The target, a DUF3168 domain-containing protein: MLPLKVIQQLIKESDLFKQVYIGKLDNKKEKSLGIYHRKSSGTPIKALGGLEHTSYGISPLSLLIHWNKSFVETEDAAIKLFQFLQTKDKAFQIGDTVVRYLSLAVPEPQDVGTDDSGVYEFVIWIDVIYERK

The starting design, an 84-residue minibinder: HMTEYERRRRKKDLRRRLGRLALNIQAGKGGGLTLRQLRRRYREVRRQLLEVDPSQRSFARAIERALAIRISDDGEDLDPDDDQ

Modelled complex:
């Protein structure tokens, strides 16, 4: 299974967020991002060789952007993160983990309105294709 | 009848509602609603979005594929796990 700290470190390299959380639902700080596992369609994508015995795995993730009370600023942050993730269409390495590429599961960041406190949020759904050790 | 500005605003609002519902369906809960109720509301919002802009079908299908949400194209609720 992909260590989510790999994705946390990657997102920190974008220098967009004050805080990057793993698996937390309590988003008390503005300009933060949460990294979550999600369910997929149940049919694995076999684009990287098409065989079940491959040395790669796929981690379907949700990236929840929790920004501030300005829609315009929140949308801008979401677009910047989306663009940063689009650059990860080639292999890269973080620590001992090799990520072959990221696949953006939808064509744009998804505006999900605000939380109960009026903080605007966007979601980006990704699939991470990585080499198993 | 709607102006172009009003139609763009309604489309953005419907896309926003669809995204929040999709997030809640992914989490299995939201706003005190069961998963069946969330899927029903998702289908209703999707129908309204497609009435405003039919090209949004590809957008909705992308979300549904990403989250493994099985919702009929004709608006019927086909989820066997209703009320759970």
């Amino acid at each position: 299974m992909l260590p989510l700290k790999v994705i946390q470190q990657l997102i920190k390299e974008s220098d967009l967020f004050k805080q990057v959380y793993i698996g937390k639902l309590d988003n008390k700080k503005e300009k933060s991002l949460g990294i979550y596992h999600r369910k997929s369609s149940g049919t694995p994508i076999k684009a990287l060789g098409g065989l079940e015995h491959t040395s790669y795995g796929i981690s379907p993730l949700s990236l929840l952007i929790h920004w501030n009370k300005s829609f315009v600023e929140t949308e801008d942050a979401a677009i910047k993160l989306f663009q940063f993730l689009q650059t990860k269409d080639k292999a890269f390495q973080i620590g001992d983990t090799v990520v072959r590429y990221l696949s953006l599961a939808v064509p744009e960041p998804q505006d999900v309105g605000t939380d109960d406190s009026g903080v605007y949020e966007f979601v980006i759904w990704i699939d991470v294709i990585y080499e198993r050790k | 009848h709607m102006t172009e500005y009003e139609r763009r605003r309604r489309k953005k609002d419907l896309r926003r509602r669809l995204g929040r519902l999709a997030l809640n369906i992914q989490a299995g809960k939201g706003g005190g609603l069961t998963l069946r109720q969330l899927r029903r509301r998702y289908r209703e919002v999707r129908r309204q979005l497609l009435e405003v802009d039919p090209s949004q079908r590809s957008f909705a299908r992308a979300i549904e594929r990403a989250l493994a949400i099985r919702i009929s194209d004709d608006g019927e609720d086909l989820d066997p796990d209703d009320d759970q």

The site lay mostly on the target's β-strands and their adjoining loops. In the starting model, binder helix 1 made salt bridges from R15, R16 and R20 to target E108, D111 and E121, respectively. Further along that helix, A22 and Q26 met target W125, as did I63 and L67 from binder helix 3.

All structures and binding effects described here came from computation, and none was measured. Each variant was made from the best design so far, the incumbent, and compared with it.

## Variant 1: A22V

The helix 1 swap A22V was predicted to be deleterious. The alanine had rested against target W125, but with valine the binder could not be placed with confidence. A β-branched side chain may have been too bulky there, or less comfortable in a helix. The starting design remained the incumbent.

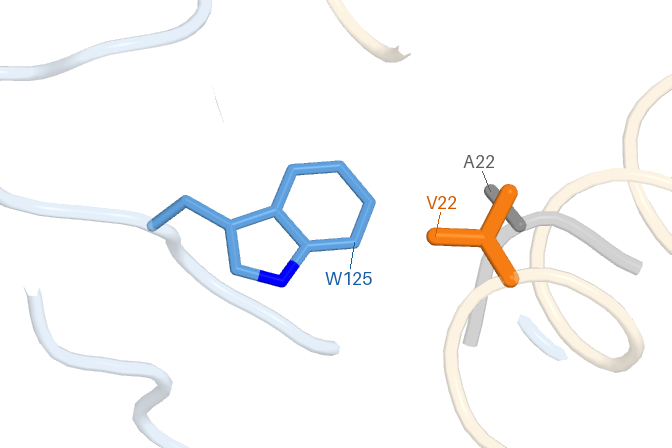
Binder swap A22V beside target W125, with the old side chain in gray, the new one in orange and the target's residues in blue. These views use one predicted model apiece and draw its polar contacts as dashes; the text goes by what most predictions agree on, which may be fewer bonds.

## Variant 2: L23P

For L23P, also in helix 1, the predicted effect was strongly negative, and the swap was dropped. Leucine had only grazed target L64, V112 and V123, and the proline variant gave no reliable binding geometry. Proline lacks the amide hydrogen that helical hydrogen bonding needs, so it probably disrupted the helix itself.

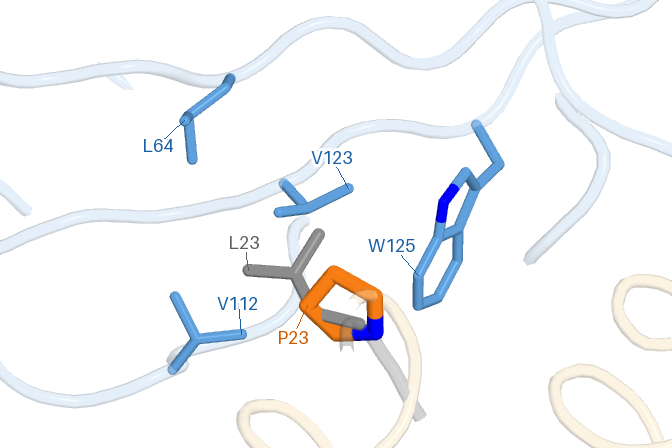
The L23P variant overlaid on the incumbent's pose, near target L64, V112, V123 and W125.

## Variant 3: L23W

At the same position, L23W was predicted to be highly beneficial. Where leucine had hardly reached the target, tryptophan lay against its strand residues Y36, S62, L64 and V123. The broad indole ring seemed to cover a largely nonpolar patch that leucine had left underused. This variant became the incumbent.

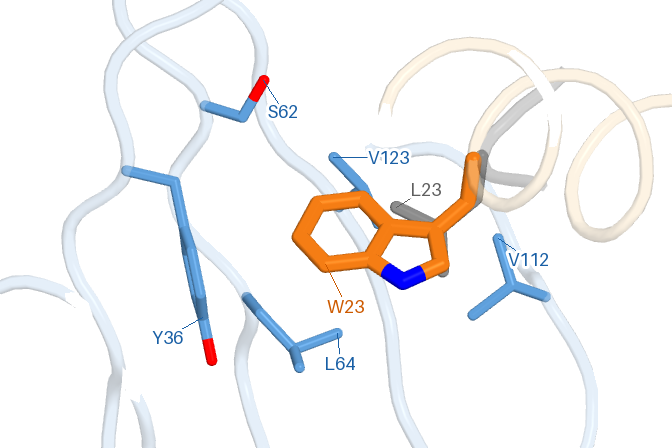
Binder swap L23W with target Y36, S62, L64, V112 and V123.

## Variant 4: W23V and A66L

Pairing W23V with A66L in helix 3 had a large negative predicted effect. Valine kept only target V123 from the tryptophan's patch. Binder L66 retained the alanine's backbone hydrogen bond to target R38 and added packing against R38, A105 and W125, while binder R15 lost a backbone hydrogen bond to target Q110. Removing the indole was a likely cause, though the pair did not separate the two effects. Neither swap was kept.

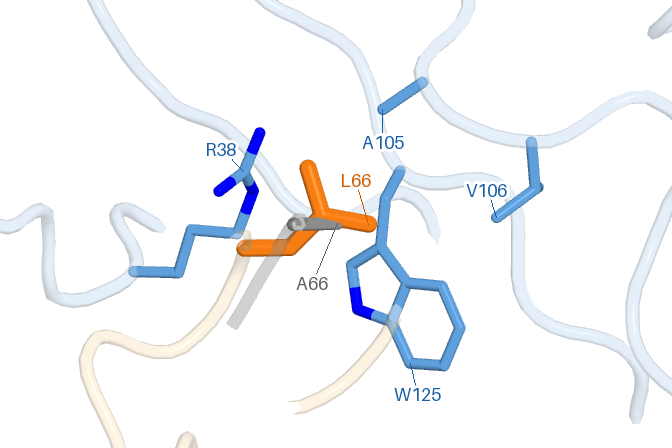
Binder swap A66L with target R38, A105, V106 and W125.

## Variant 5: R15E and G19L

Together, the helix 1 swaps R15E and G19L were predicted to be strongly deleterious, and the incumbent stood. Binder R15 had formed a salt bridge with target E108, and binder G19 had sat just within reach of target Q110, D111 and V112. No trustworthy pose emerged for the variant. Glutamate may have repelled E108, leucine may have crowded the target strand, or both.

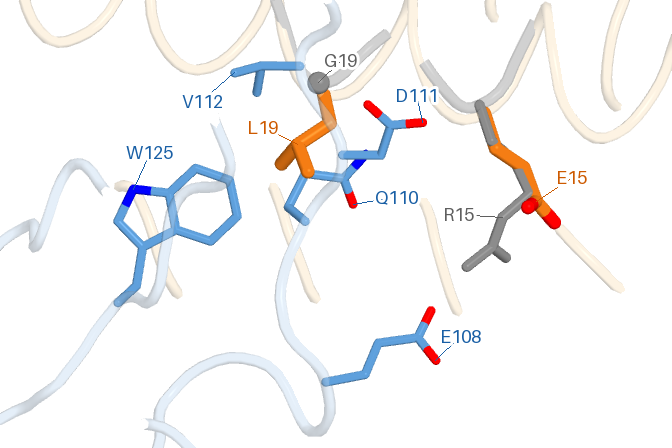
The R15E and G19L variant overlaid on the incumbent's pose, near target E108, Q110, D111 and V112.

## Variant 6: Q26V and F59Y

The predicted effect of Q26V in helix 1 with F59Y in helix 3 was strongly negative. Glutamine had leaned on target R38 and hydrogen-bonded to target S62, whereas valine merely brushed R38. Tyrosine preserved the phenylalanine's packing against target Q110, added a hydrogen bond to it and reached target E108. The contacts pointed toward the loss at binder position 26, although neither swap was tested alone. Both were discarded.

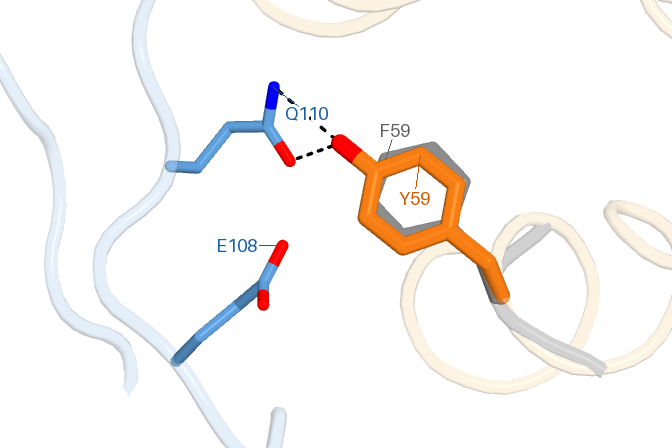
Binder swap F59Y with target E108 and Q110.

## Variant 7: K12R

K12R, early in helix 1, was predicted to be neutral. Lysine had made only glancing contact with target F71, and arginine found no lasting partner. Exchanging one positive side chain for another at the rim of the site apparently mattered little, and the binder kept K12.

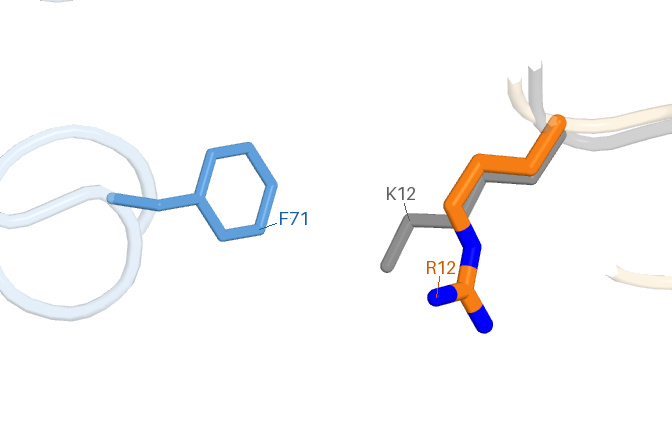
Binder swap K12R near target F71.

## Variant 8: L67I

In helix 3, L67I had a positive predicted effect. Both side chains packed against target W125, so the contacts did not explain the gain. Isoleucine branches closer to the backbone and may have presented a better shape to the ring. The new incumbent carried L23W and L67I.

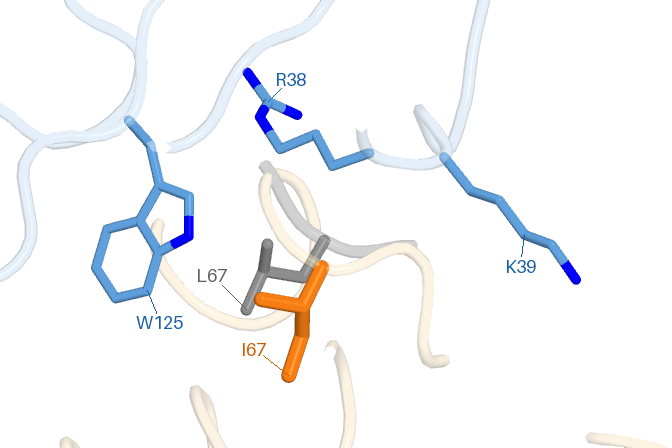
Binder swap L67I with target R38, K39 and W125.

## Variant 9: A27M and F59L

The combination of A27M in helix 1 and F59L in helix 3 was predicted to be beneficial. Alanine had lacked a steady partner, but the longer methionine reached target Y36. Leucine lay against target E108, where phenylalanine had used Q110. Binder A62 and I63 also gained contact with target V106, while binder R16 lost its packing with target V112.

Wider nonpolar coverage, a reseated helix 3 or both could have accounted for the gain. The two swaps joined the incumbent together.

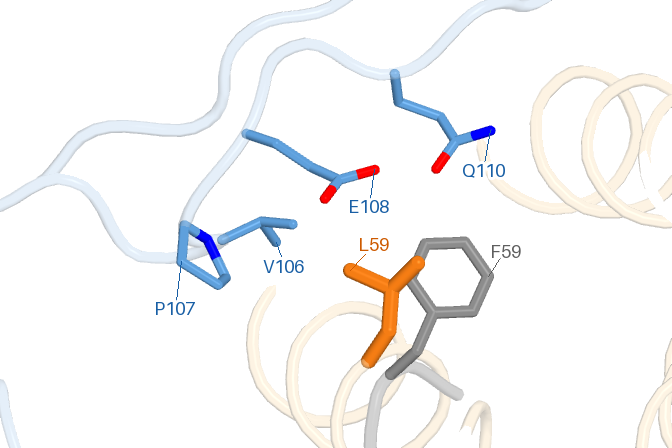
Binder swap F59L with target V106, P107, E108 and Q110.

## Variant 10: W23F and A62Y

W23F with the helix 3 swap A62Y came out neutral in the prediction. Phenylalanine held on to target L64 and V123 but gave up Y36. Tyrosine met target P107 in place of the alanine's contact with V106, and several other contacts rearranged. A smaller aromatic ring may have sufficed at binder position 23, or the tyrosine may have offset a loss. The incumbent was unchanged.

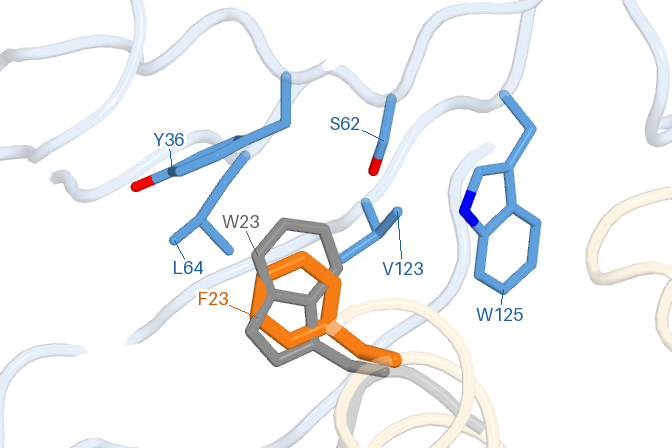
Binder swap W23F with target Y36, S62, L64, V123 and W125.

## Variant 11: Q26D and A66Y

For Q26D plus A66Y, the predicted effect was negative, and neither was carried forward. Aspartate kept the glutamine's hydrogen bonds to target S62 and W125 but stopped packing against R38. Tyrosine added contacts with target R38 and A105, including a hydrogen bond to the A105 backbone, while binder R15 lost its bond to target Q110. Partly burying a charge could have been costly, as could fitting a large ring into an alanine's space.

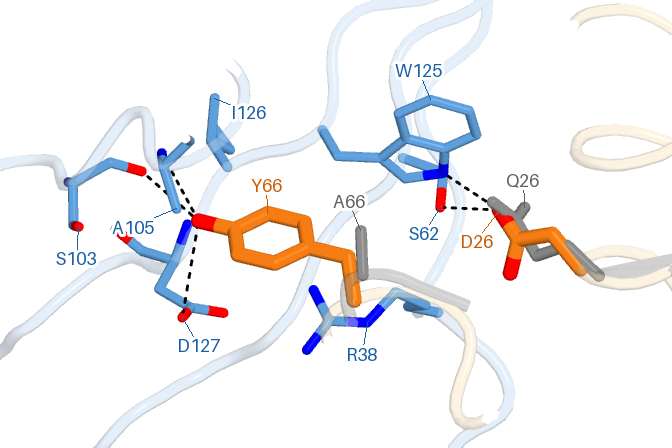
Binder swaps Q26D and A66Y with target R38, S62, A105 and W125.

## Variant 12: Q26W

On its own, Q26W was predicted to be neutral. Tryptophan kept a hydrogen bond to target S62, made new ones to the backbone of H37 and K39, and spread over a wider surface that included target P60 and L61. The binder also shifted, and among other changes its I63 left target W125 and its R15 lost the bond to target Q110. Gains and losses plausibly cancelled, and Q26 stayed.

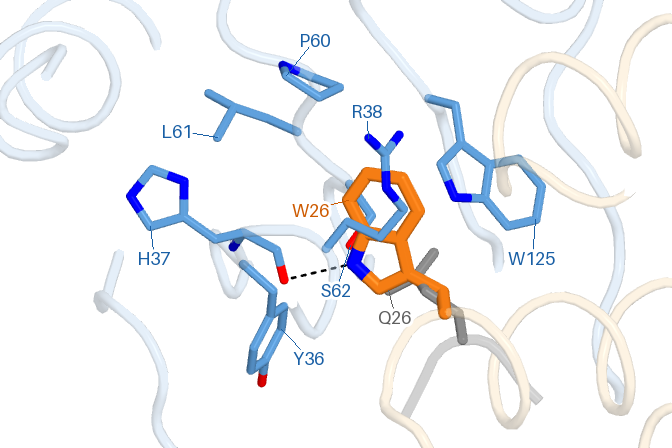
Binder swap Q26W with target H37, R38, P60, L61, S62 and W125.

## Variant 13: I63N

The helix 3 swap I63N was predicted to be deleterious. Isoleucine had touched both V106 and W125 on the target. Asparagine stayed against W125 and hydrogen-bonded to target Q110, but let go of V106. The new bond apparently did not repay the cost of putting an amide in nonpolar surroundings, and the incumbent kept I63.

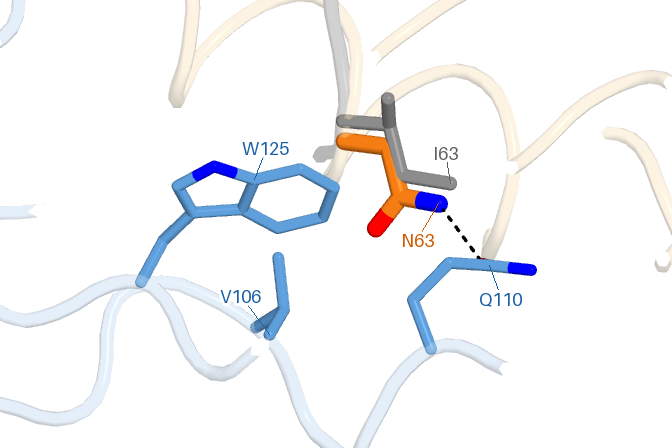
Binder swap I63N with target V106, Q110 and W125.

## Variant 14: R15Y

The predicted effect of R15Y was negligible. Tyrosine replaced the salt bridge to target E108 with a hydrogen bond. It also preserved the backbone bond to target Q110 and added packing and further hydrogen bonding there. A positive charge thus seemed dispensable at this helix 1 position when other contacts took over. With no clear gain, the binder retained R15.

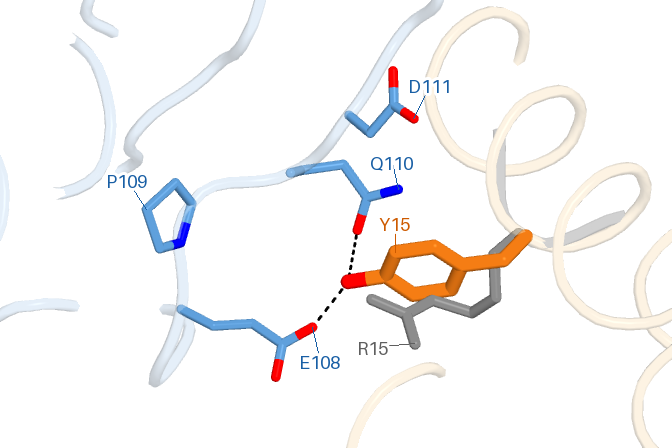
Binder swap R15Y with target E108, P109, Q110 and D111.

## Variant 15: A68P

A68P, in the loop after helix 3, was predicted to be neutral and was not adopted. The residue's contact moved from target S40 to K39, and binder E64 and I67 gained backbone hydrogen bonds with target S41, to no evident advantage. Proline was probably tolerated because, unlike at binder position 23, it sat outside a helix.

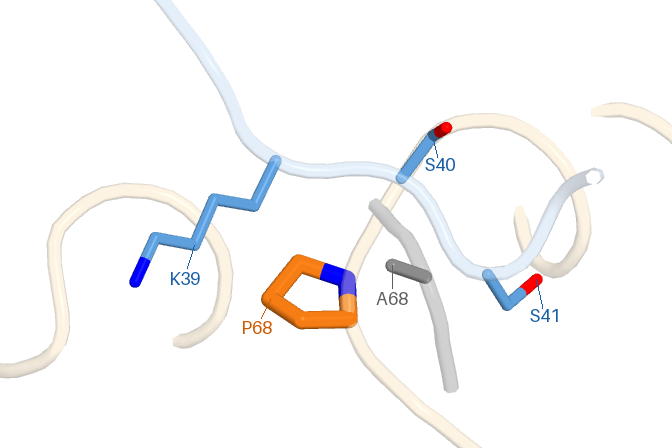
Binder swap A68P with target K39, S40 and S41.

## Variant 16: W23I

W23I had a negative predicted effect. Tryptophan had spanned target Y36, L64 and V123, whereas isoleucine reached only V123. This single swap suggested that being hydrophobic was not enough here, and that the patch called for the reach and flat face of a ring. The incumbent kept W23.

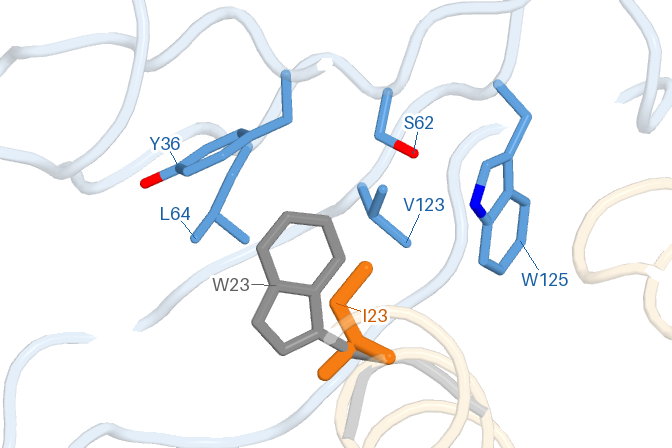
Binder swap W23I with target Y36, S62, L64, V123 and W125.

## Variant 17: G19H

In helix 1, G19H was predicted to be deleterious. Glycine had scarcely touched the target, while histidine packed against target Q110 and hydrogen-bonded to it. Other contacts were reshuffled, and binder R15, Q26 and L59 lost links to target Q110, W125 and E108, respectively. A bulky side chain may have nudged the helix out of its close fit, so the glycine stayed.

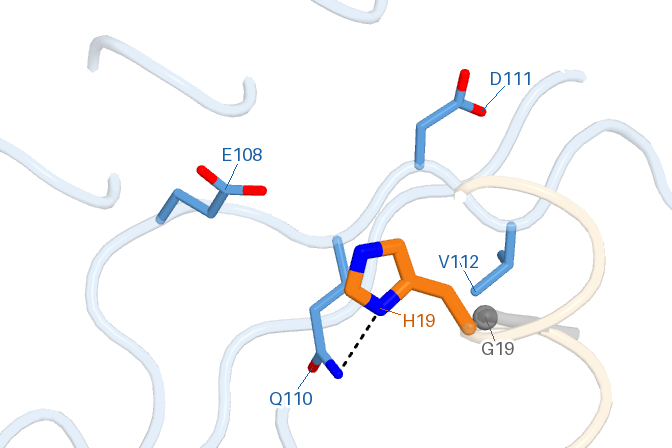
Binder swap G19H with target E108, Q110, D111 and V112.

## The resulting design

The best design was variant 9, carrying L23W, A27M, F59L and L67I. Relative to the start, their combined predicted effect was strongly positive, and the interface was modelled with confidence.

Its sequence: HMTEYERRRRKKDLRRRLGRLAWNIQMGKGGGLTLRQLRRRYREVRRQLLEVDPSQRSLARAIERAIAIRISDDGEDLDPDDDQ

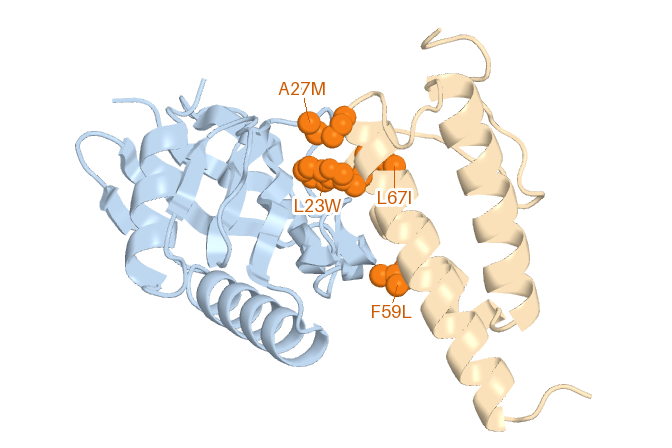
The whole final complex, with the target in pale blue, the binder in pale orange and side chains that differ from the start as orange spheres.

## What this target wanted

Most clearly, the predictions favored a large aromatic side chain at binder position 23, covering target Y36, L64 and V123. Around target W125, they favored a small A22 and nonpolar I63 and I67. Binder M27 and L59 helped as a pair. At binder position 26, glutamine and tryptophan fared alike, each packing against target R38 while hydrogen-bonding to S62.

In the best model, binder R15, R16 and R20 matched the target's acidic E108, D111 and E121. Tyrosine could stand in for R15, while the other two arginines were never varied.

The predictions argued against proline or a short branched side chain at binder position 23, added bulk at 19 or 22, and a polar residue such as asparagine at 63. Glutamate at 15, valine or aspartate at 26 and large residues at 66 were also suspect, though each appeared only in a paired swap. Extra contacts often brought no predicted benefit, and the favored design covered the target's nonpolar patch while staying small where the helices came close.